# Fitting a nanobody to an acyl carrier protein

How do you cover exposed hydrophobic side chains when they sit among carboxylates that are costly to strip of water? That was the problem on this acyl carrier protein from Bacillota, where a largely helical site mixed greasy residues with aspartates and glutamates. All structures and binding effects here were computed estimates, and none was tested experimentally.

Target sequence: MNFEEKIISIIKNNTEGKNKDVTISTDIRKDLGIDSFDSLMVITALEDEFSIYIPDTDFEGINTVSDIIRLLLEKYPDLGEKSYD

Starting nanobody: QVQLQESGGGLVQAGGSLRLSCAASGRIDDDNTIGWFRQAPGKEREFVAAIRWGDGRAKYVDSVKGRFTISRDNSKNTVYLEMNSLKPEDTAVYYCGAPDSGKYFRFKASAIDYWGQGTQVTVSS

Predicted complex (target, then binder):
């Protein structure tokens, strides 16, 4: 799968509750119904999958899936060029 | 510096219960999170459960959901892990841990700044 699909997969696997469609425009808190404490599970999973570090200050600015993608590709452009299982 | 001390480990038969305690020395801010982690022989230390101090909001690894309950007692400055329906695969040294007070919690051992000494839990079949 490509990088965007991998991000969406990680979010789906690390959020509890309803089986919802997740897209790049999905708002992590408003559309998925998770709070800032719950979203740390998603952040932990992203750090582990990609072997990266996401500073707390960057995390505070994240609202949508596209924000996550933009943030990660700005700091780690090579992630967008890989295929993922 | 916060110091953490675990207690309550022991030997129990499968299906049994134990209650672990993590006593903290020093102040715990409302936005701090304390987690339980465990390490089986030959494995890395893994996340089990975490609790946010101020409101008691809890998170669990999937393998313990419905069996383990994390809680805290503000008056005793203590976090508990109540473990029910124990299985042999729960055998491990259990550690409580916390990040530095200025950091958001991460659900992995590499992000923890302060650890207790650990308490052994052994579940026999």
């Amino acid at each position: 799968m490509n990088f965007e699909e991998k991000i969406i997969s990680i979010i789906k696997n690390n959020t509890e509750g309803k089986n919802k469609d997740v897209t790049i425009s999905t708002d992590i808190r408003k559309d998925l119904g998770i709070d800032s404490f719950d979203s740390l599970m998603v952040i932990t999973a992203l750090e582990d999958e990609f072997s990266i570090y996401i500073p707390d200050t960057d995390f505070e600015g994240i609202n949508t899936v596209s924000d996550i993608i933009r943030l990660l590709l700005e700091k780690y452009p090579d992630l967008g060029e890989k295929s993922y299982d | 510096q916060v110091q953490l001390q675990e207690s309550g480990g022991g030997l129990v038969q499968a299906g049994g219960s134990l209650r672990l305690s993590c006593a903290a020395s020093g102040r715990i801010d409302d936005d701090n999170t304390i987690g339980w982690f465990r390490q089986a022989p030959g494995k890395e230390r893994e996340f089990v459960a975490a609790i946010r101090w101020g409101d008691g909001r809890a998170k669990y690894v999937d393998s313990v959901k419905g069996r383990f309950t994390i809680s805290r007692d503000n008056s005793k400055n203590t976090v508990y892990l109540e473990m029910n329906s124990l299985k042999p695969e729960d055998t491990a040294v259990y550690y409580c841990g916390a990040p530095d007070s200025g950091k958001y919690f991460r659900f992995k051992a590499s992000a923890i700044d302060y650890w207790g000494q650990g308490t052994q839990v052994t579940v026999s079949s």

Numbering ran sequentially along each chain, without an antibody scheme. Every change was made in the nanobody and judged against the incumbent, the best design up to that point.

## Round 1

Arg52 to Asn in CDR2 was paired with Phe105 to Leu in CDR3. The arginine had formed a salt bridge with target Asp35 and leaned against Phe37, while the phenylalanine only grazed target Leu40.

The pair came out far behind in the prediction. No reliable pose emerged. Asparagine is short and neutral, so losing the salt bridge was a plausible cause, though the leucine may have contributed.

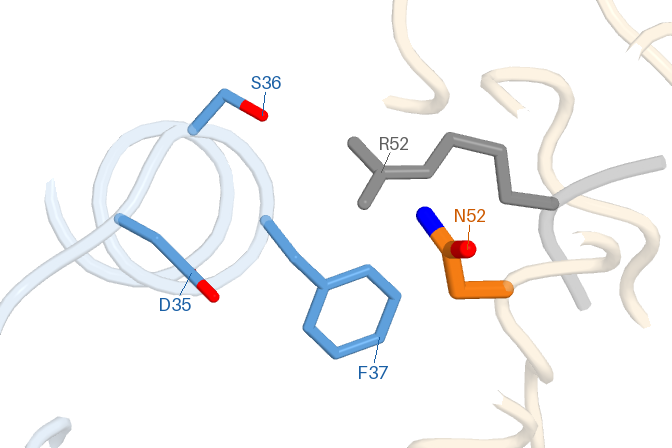
Arg52 to Asn near target Asp35, Ser36 and Phe37, with the old side chain gray, the new one orange and target residues blue. Only one of the repeated predictions is pictured each time, with dashes for its possible hydrogen bonds; a bond that most other predictions lack is treated as absent in the text.

## Round 2

Two CDR2 neighbors changed, Ala58 to Met and Lys59 to Gly. The alanine had brushed target Phe37; the lysine lay against Phe37, Asp38 and Met41 and paired its charge with Asp38.

This was predicted to destabilize the complex severely, and the binding geometry became uncertain. Glycine presumably gave up both of lysine's assets, a hydrocarbon stem and a charged tip.

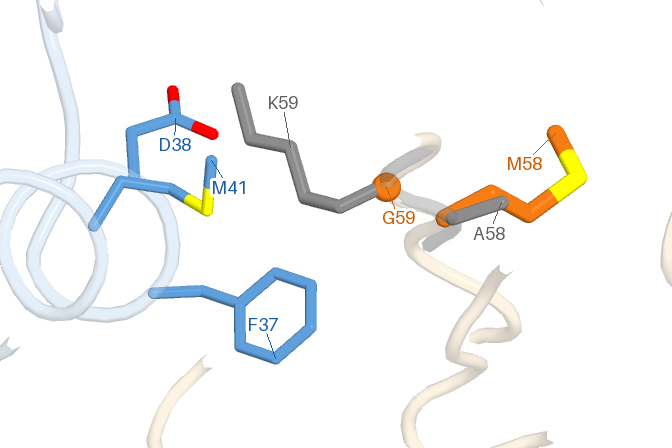
Lys59 to Gly and Ala58 to Met, overlaid on the earlier pose by target Phe37, Asp38 and Met41.

## Round 3

In CDR3, Lys103 became Asn and Lys108 became His. Lys103 had scarcely reached target Asp56, whereas Lys108 rested on Thr44 and bridged to Glu47 and Asp48.

The changes were expected to hurt badly. The model could not place the nanobody with confidence, perhaps because two positive charges had vanished beside an acidic surface. Histidine is shorter than lysine and usually neutral.

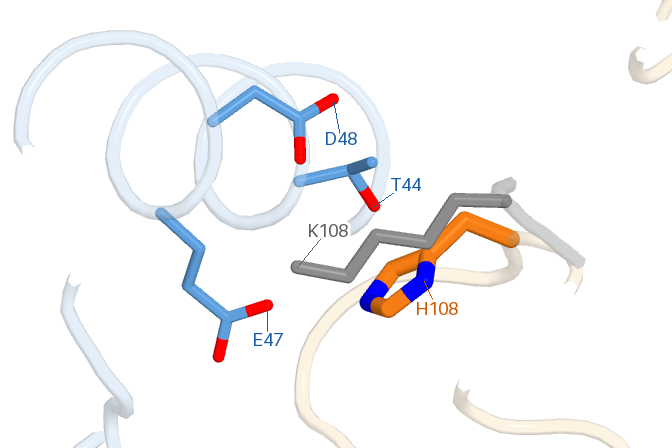
Lys108 to His, overlaid on the earlier pose beside target Thr44, Glu47 and Asp48.

## Round 4

Phe105 to Leu was tried with Phe107 to Tyr. Phe105 was marginal to target Leu40, but Phe107 sat among target Phe37, Leu40, Met41 and Thr44, its backbone hydrogen-bonded to Thr44.

Binding was predicted to be greatly impaired, with no dependable pose. Burying a hydroxyl in that greasy patch could have been costly, although Leu105, shared with round 1, was also suspect.

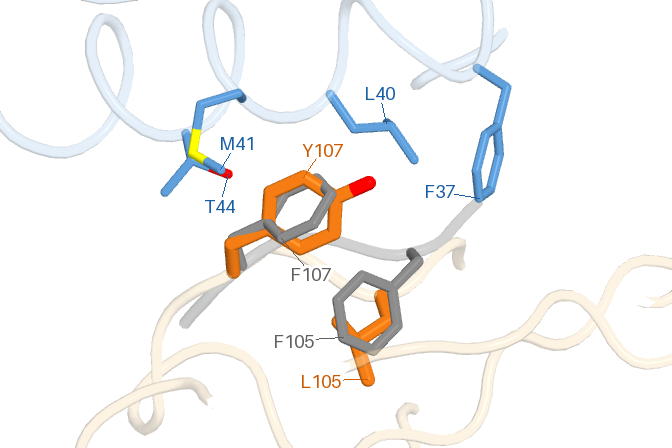
Phe107 to Tyr and Phe105 to Leu among target Phe37, Leu40, Met41 and Thr44.

## Round 5

Arg57 to His in CDR2 came with Gly102 to Glu in CDR3. The arginine had bridged to target Asp35 and Asp38 and touched Phe37; the glycine lay at the fringe of target Asp56.

This variant came out ahead in the prediction and became the incumbent. His57 hydrogen-bonded to both aspartates and kept the Phe37 contact. Glu102 stayed peripheral, and the nanobody's Lys59 lost its packing against Asp38. A compact polar ring may have suited this spot, but neither change was tested alone.

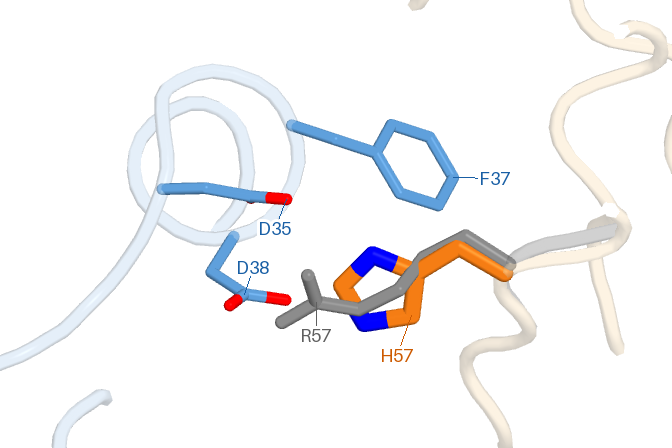
Arg57 to His beside target Asp35, Phe37 and Asp38.

## Round 6

Next were Tyr104 to Arg and Phe107 to Trp, both in CDR3. In the starting model, the tyrosine had contacted target Leu40, Asp56, Phe59 and Glu60, with hydrogen bonds to both acids. Phe107 covered the hydrophobic patch.

The prediction put this variant far behind, without a trustworthy pose. Tryptophan may have been too bulky, though the tyrosine's contribution was removed at the same time.

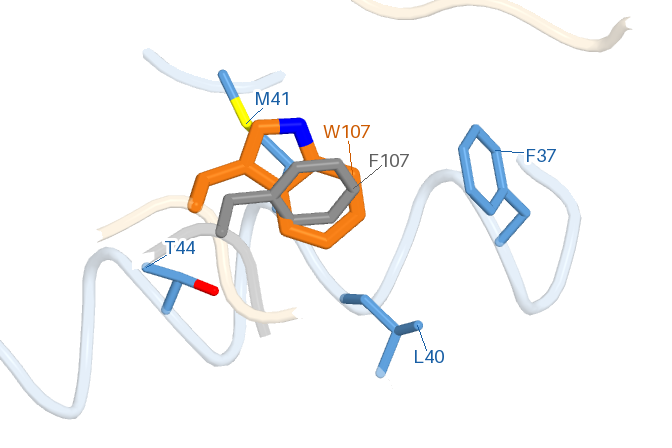
Phe107 to Trp against target Phe37, Leu40, Met41 and Thr44.

## Round 7

CDR3 received Ser101 to Asp, Lys103 to Arg and Lys108 to Arg. Ser101 had no persistent target contact, Lys103 skimmed target Asp56, and Lys108 touched Thr44 while bridging to Glu47 and Asp48.

Together they were predicted to stabilize the complex, and all three were carried forward. Arg108 kept both salt bridges but left Thr44; Asp101 and Arg103 remained peripheral. The nanobody's framework Phe47 gained contact with target Met41, while its Tyr104 lost its hold on Leu40 and Asp56. Arginine's broad guanidinium may have suited the paired acids, but the contacts gave no clear explanation.

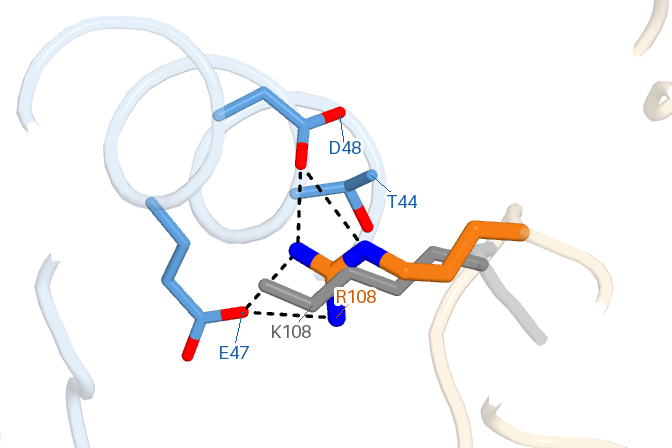
Lys108 to Arg near target Thr44, Glu47 and Asp48.

## Round 8

Ala50 to Ser in CDR2 accompanied Tyr104 to Trp. The alanine had been just within reach of target Phe37, and the tyrosine by now only brushed target Tyr53.

A large loss of binding was predicted, and the pose was unresolved. Such faint contacts did not account for it; added polarity near Phe37 or crowding by tryptophan were possibilities.

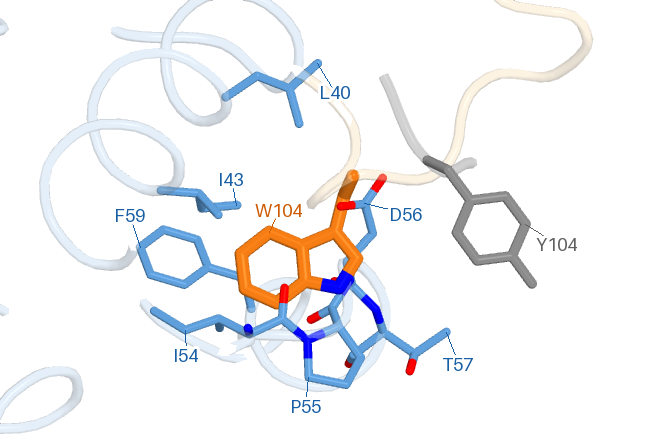
Tyr104 to Trp, overlaid on the earlier pose near target Leu40, Ile43, Asp56 and Phe59.

## Round 9

Phe107 went to Val and Arg108 to Ser. The ring had covered target Phe37, Leu40 and Met41, and the arginine had engaged Glu47 and Asp48.

The complex was predicted to be much less stable, and no convincing arrangement was found. Valine probably covered too little of the patch, and serine could not form salt bridges.

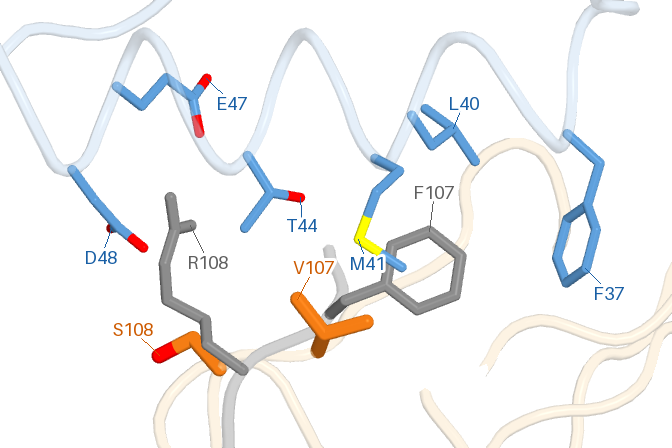
Phe107 to Val and Arg108 to Ser, overlaid on the earlier pose along target Phe37, Leu40, Met41, Glu47 and Asp48.

## Round 10

This round combined Arg52 to Leu, His57 to Arg and Glu102 to Ala. Arg52 had bridged to target Asp35, His57 had hydrogen-bonded to Asp38, and both touched Phe37. Glu102 hardly met target Asp56.

The trio was expected to hurt substantially. Leu52 retained only the Phe37 contact, Arg57 touched Phe37 and took over the Asp35 bridge, and Ala102 made no steady contact. The nanobody's Lys59 regained packing against Asp38, but its Phe47 left Met41. Hydrophobic contact alone may have been insufficient at 52.

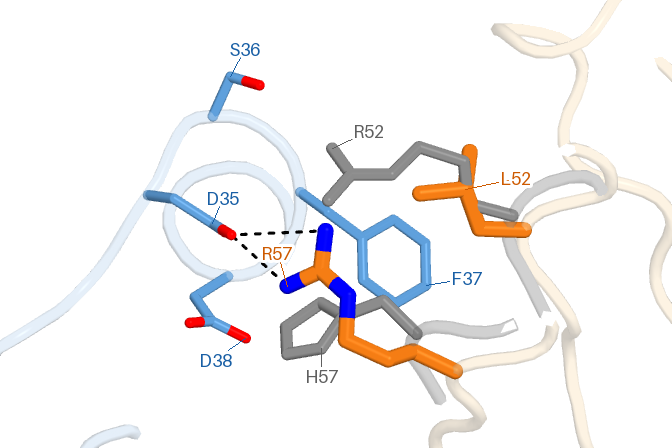
His57 to Arg and Arg52 to Leu around target Asp35, Ser36, Phe37 and Asp38.

## Round 11

His57 to Arg was coupled with Arg103 to Leu. The histidine had lain against target Phe37 and Asp38, hydrogen-bonding to the latter, while Arg103 glanced off target Asp56.

This fell far behind in the prediction, with no credible pose. Arg57 had been compatible with the starting pose, so the lost charge at 103 might have mattered too.

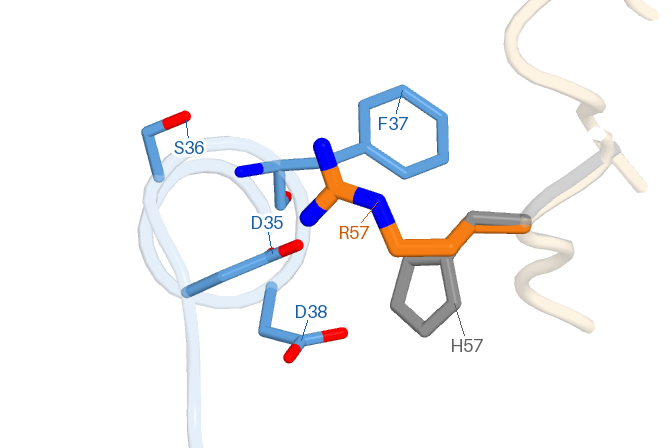
His57 to Arg, overlaid on the earlier pose near target Asp35, Ser36, Phe37 and Asp38.

## Round 12

The changes were Phe105 to Ala and Arg106 to Lys in CDR3. Phe105 had skirted target Phe37 and Leu40. Arg106 lay against target Ile43 and Glu47, bridged to Glu47 and Asp56, and hydrogen-bonded to the Ile54 backbone.

They were predicted to impair binding sharply, leaving the pose in doubt. Lysine kept the charge but probably could not reproduce arginine's spread of hydrogen bonds. Removing the neighboring ring might also have loosened the loop.

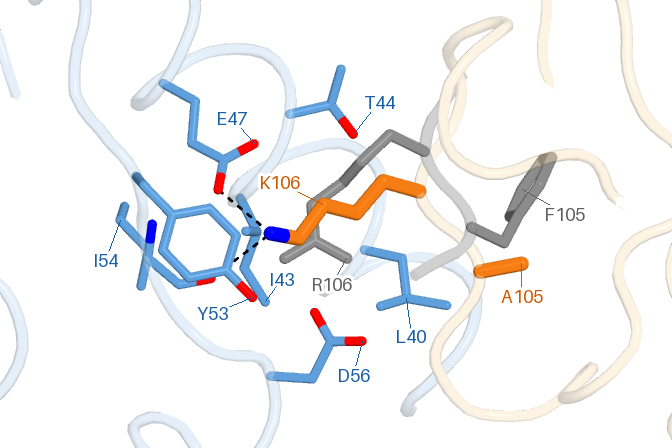
Arg106 to Lys and Phe105 to Ala near target Leu40, Ile43, Glu47, Ile54 and Asp56.

## Round 13

Thr33 to Val in CDR1 joined His57 to Arg and Arg103 to Leu. Thr33 and His57 had both touched target Phe37, His57 also bonded to Asp38, and Arg103 sat loosely by Asp56.

The prediction again showed a large setback. Val33 and Arg57 met Phe37, Arg57 bridged to Asp35 and Asp38, and Leu103 remained marginal. The nanobody's Lys59 packed against Asp38 again, while its Phe47 lost Met41. These contacts did not explain the deficit, and extra salt bridges evidently guaranteed nothing.

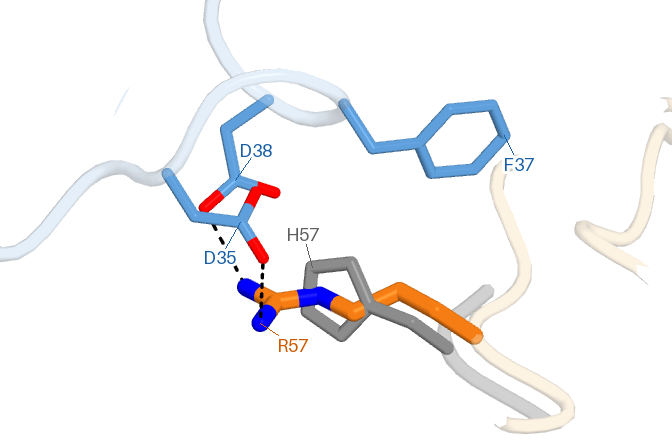
His57 to Arg facing target Asp35, Phe37 and Asp38.

## Round 14

Tyr104 to Lys was tested with Arg106 to Gln. The tyrosine had only grazed target Tyr53, whereas the arginine linked target Ile43, Glu47, Ile54 and Asp56.

The pair was predicted to destabilize the complex heavily. The nanobody adopted a different pose, in which neither new residue held a steady contact. Neutral glutamine likely failed to replace the arginine as an anchor.

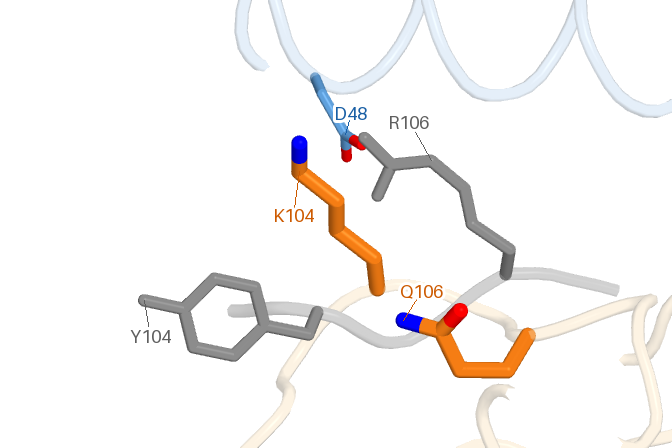
Arg106 to Gln and Tyr104 to Lys, with the old binder overlaid on the new pose and target Asp48 drawn.

## Round 15

In CDR2, Arg52 became Glu and Lys59 became Arg. Both originals had touched target Phe37; Arg52 bridged to Asp35, while Lys59 bridged to Asp38 and reached Met41.

The variant landed well behind in the prediction. Glu52 kept Phe37 but lost the bridge, and Arg59 kept Phe37 and its bridge but lost Met41. The nanobody's Phe47 also left Met41, while its Arg108 gained packing against Glu47. Repulsion between Glu52 and target Asp35 was a likely contributor.

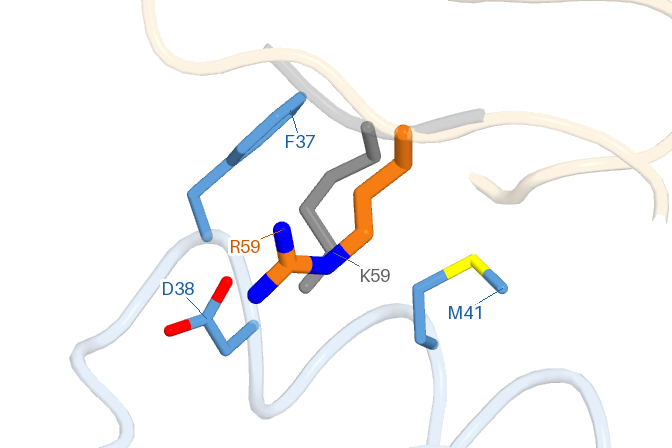
Lys59 to Arg beside target Phe37, Asp38 and Met41.

## Round 16

Phe107 to Leu came with Arg108 to Tyr. The original residues had respectively covered target Phe37, Leu40 and Met41 and paired with Glu47 and Asp48.

This was expected to hurt greatly, and modeling gave no settled pose. Leucine lacked the flat aromatic face and tyrosine the charge, so either could have been responsible.

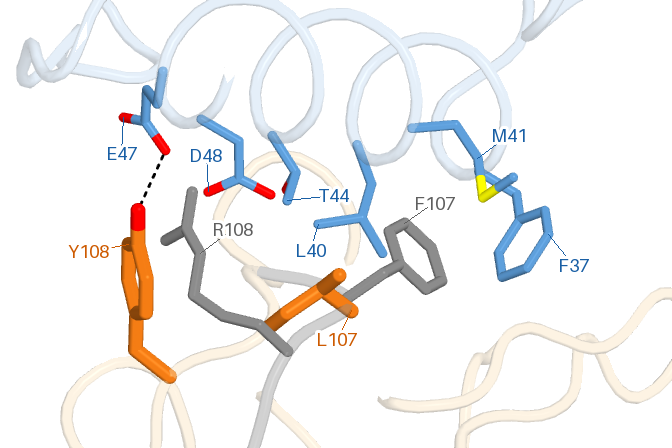
Phe107 to Leu and Arg108 to Tyr along target Phe37, Leu40, Met41, Glu47 and Asp48.

## Round 17

Thr33 to Ile was combined with Tyr104 to Lys. The threonine had rested against target Phe37, and the tyrosine made only fleeting contact with target Tyr53.

These changes were predicted to improve binding, giving a new incumbent. Ile33 kept the Phe37 contact, and Lys104 just reached Asp56. The nanobody's Phe105 settled onto Leu40 and its Lys59 onto Asp38, although its Phe47 lost Met41 and its Arg106 lost the Asp56 bridge. Isoleucine may have offered Phe37 a better nonpolar surface, but the credit could not be divided. The tolerance of Lys104 here pointed toward Gln106 as the trouble in round 14.

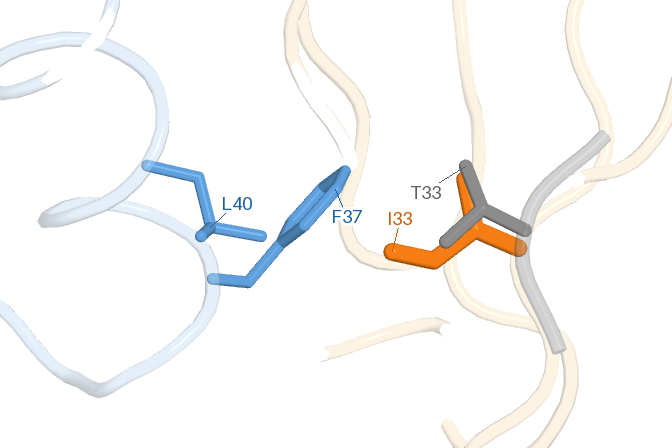
Thr33 to Ile near target Phe37 and Leu40.

## Round 18

Arg103 to His was paired with Phe105 to Tyr. The arginine had hovered near target Leu40 and Asp56, and the phenylalanine now pressed against Leu40.

The result trailed by a wide margin in the prediction, with no secure pose. A hydroxyl beside leucine, or less positive charge near aspartate, might have been to blame.

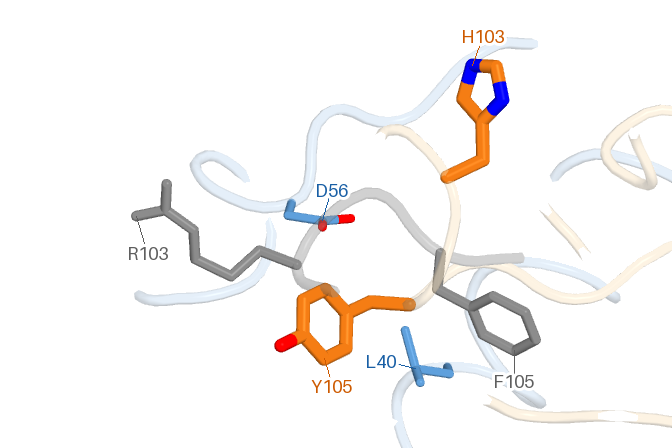
Phe105 to Tyr and Arg103 to His by target Leu40 and Asp56.

## What this target wants from a binder

The round 17 design was the overall best, far ahead of the start in the prediction and with a confidently modeled interface. It carried Ile33, His57, Asp101, Glu102, Arg103, Lys104 and Arg108.

Final nanobody: QVQLQESGGGLVQAGGSLRLSCAASGRIDDDNIIGWFRQAPGKEREFVAAIRWGDGHAKYVDSVKGRFTISRDNSKNTVYLEMNSLKPEDTAVYYCGAPDDERKFRFRASAIDYWGQGTQVTVSS

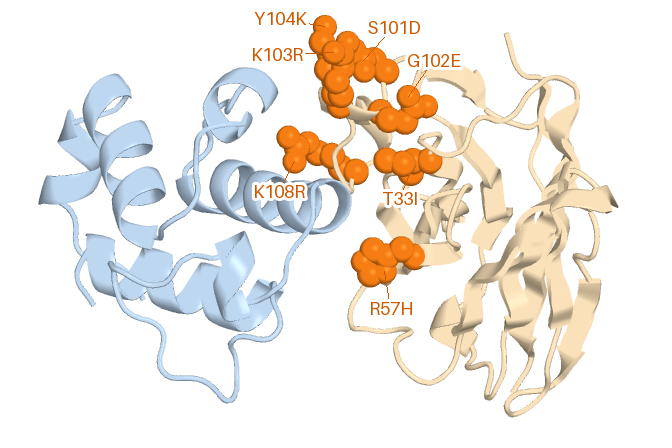
The final complex, with the target pale blue, the nanobody pale orange and side chains differing from the start as orange spheres.

The predictions favored a hydrophobic center flanked by partners for the target's acids. The nanobody's Phe107 covered target Phe37, Leu40, Met41 and Thr44, supported by Phe105 against Leu40 and the aliphatic Ile33 against Phe37.

On one flank, the nanobody's Arg52 paired with target Asp35, its Lys59 paired with Asp38, and its His57 supplied a hydrogen bond to Asp38. All three also touched Phe37. On the other flank, the nanobody's Arg106 engaged target Glu47 and the Ile54 backbone, while Arg108 spanned Glu47 and Asp48.

The predictions argued against removing positive charge at nanobody positions 52, 59, 106 or 108, resizing or hydroxylating either phenylalanine, and assuming lysine and arginine were interchangeable. Because changes always came in groups, these preferences remained inferences.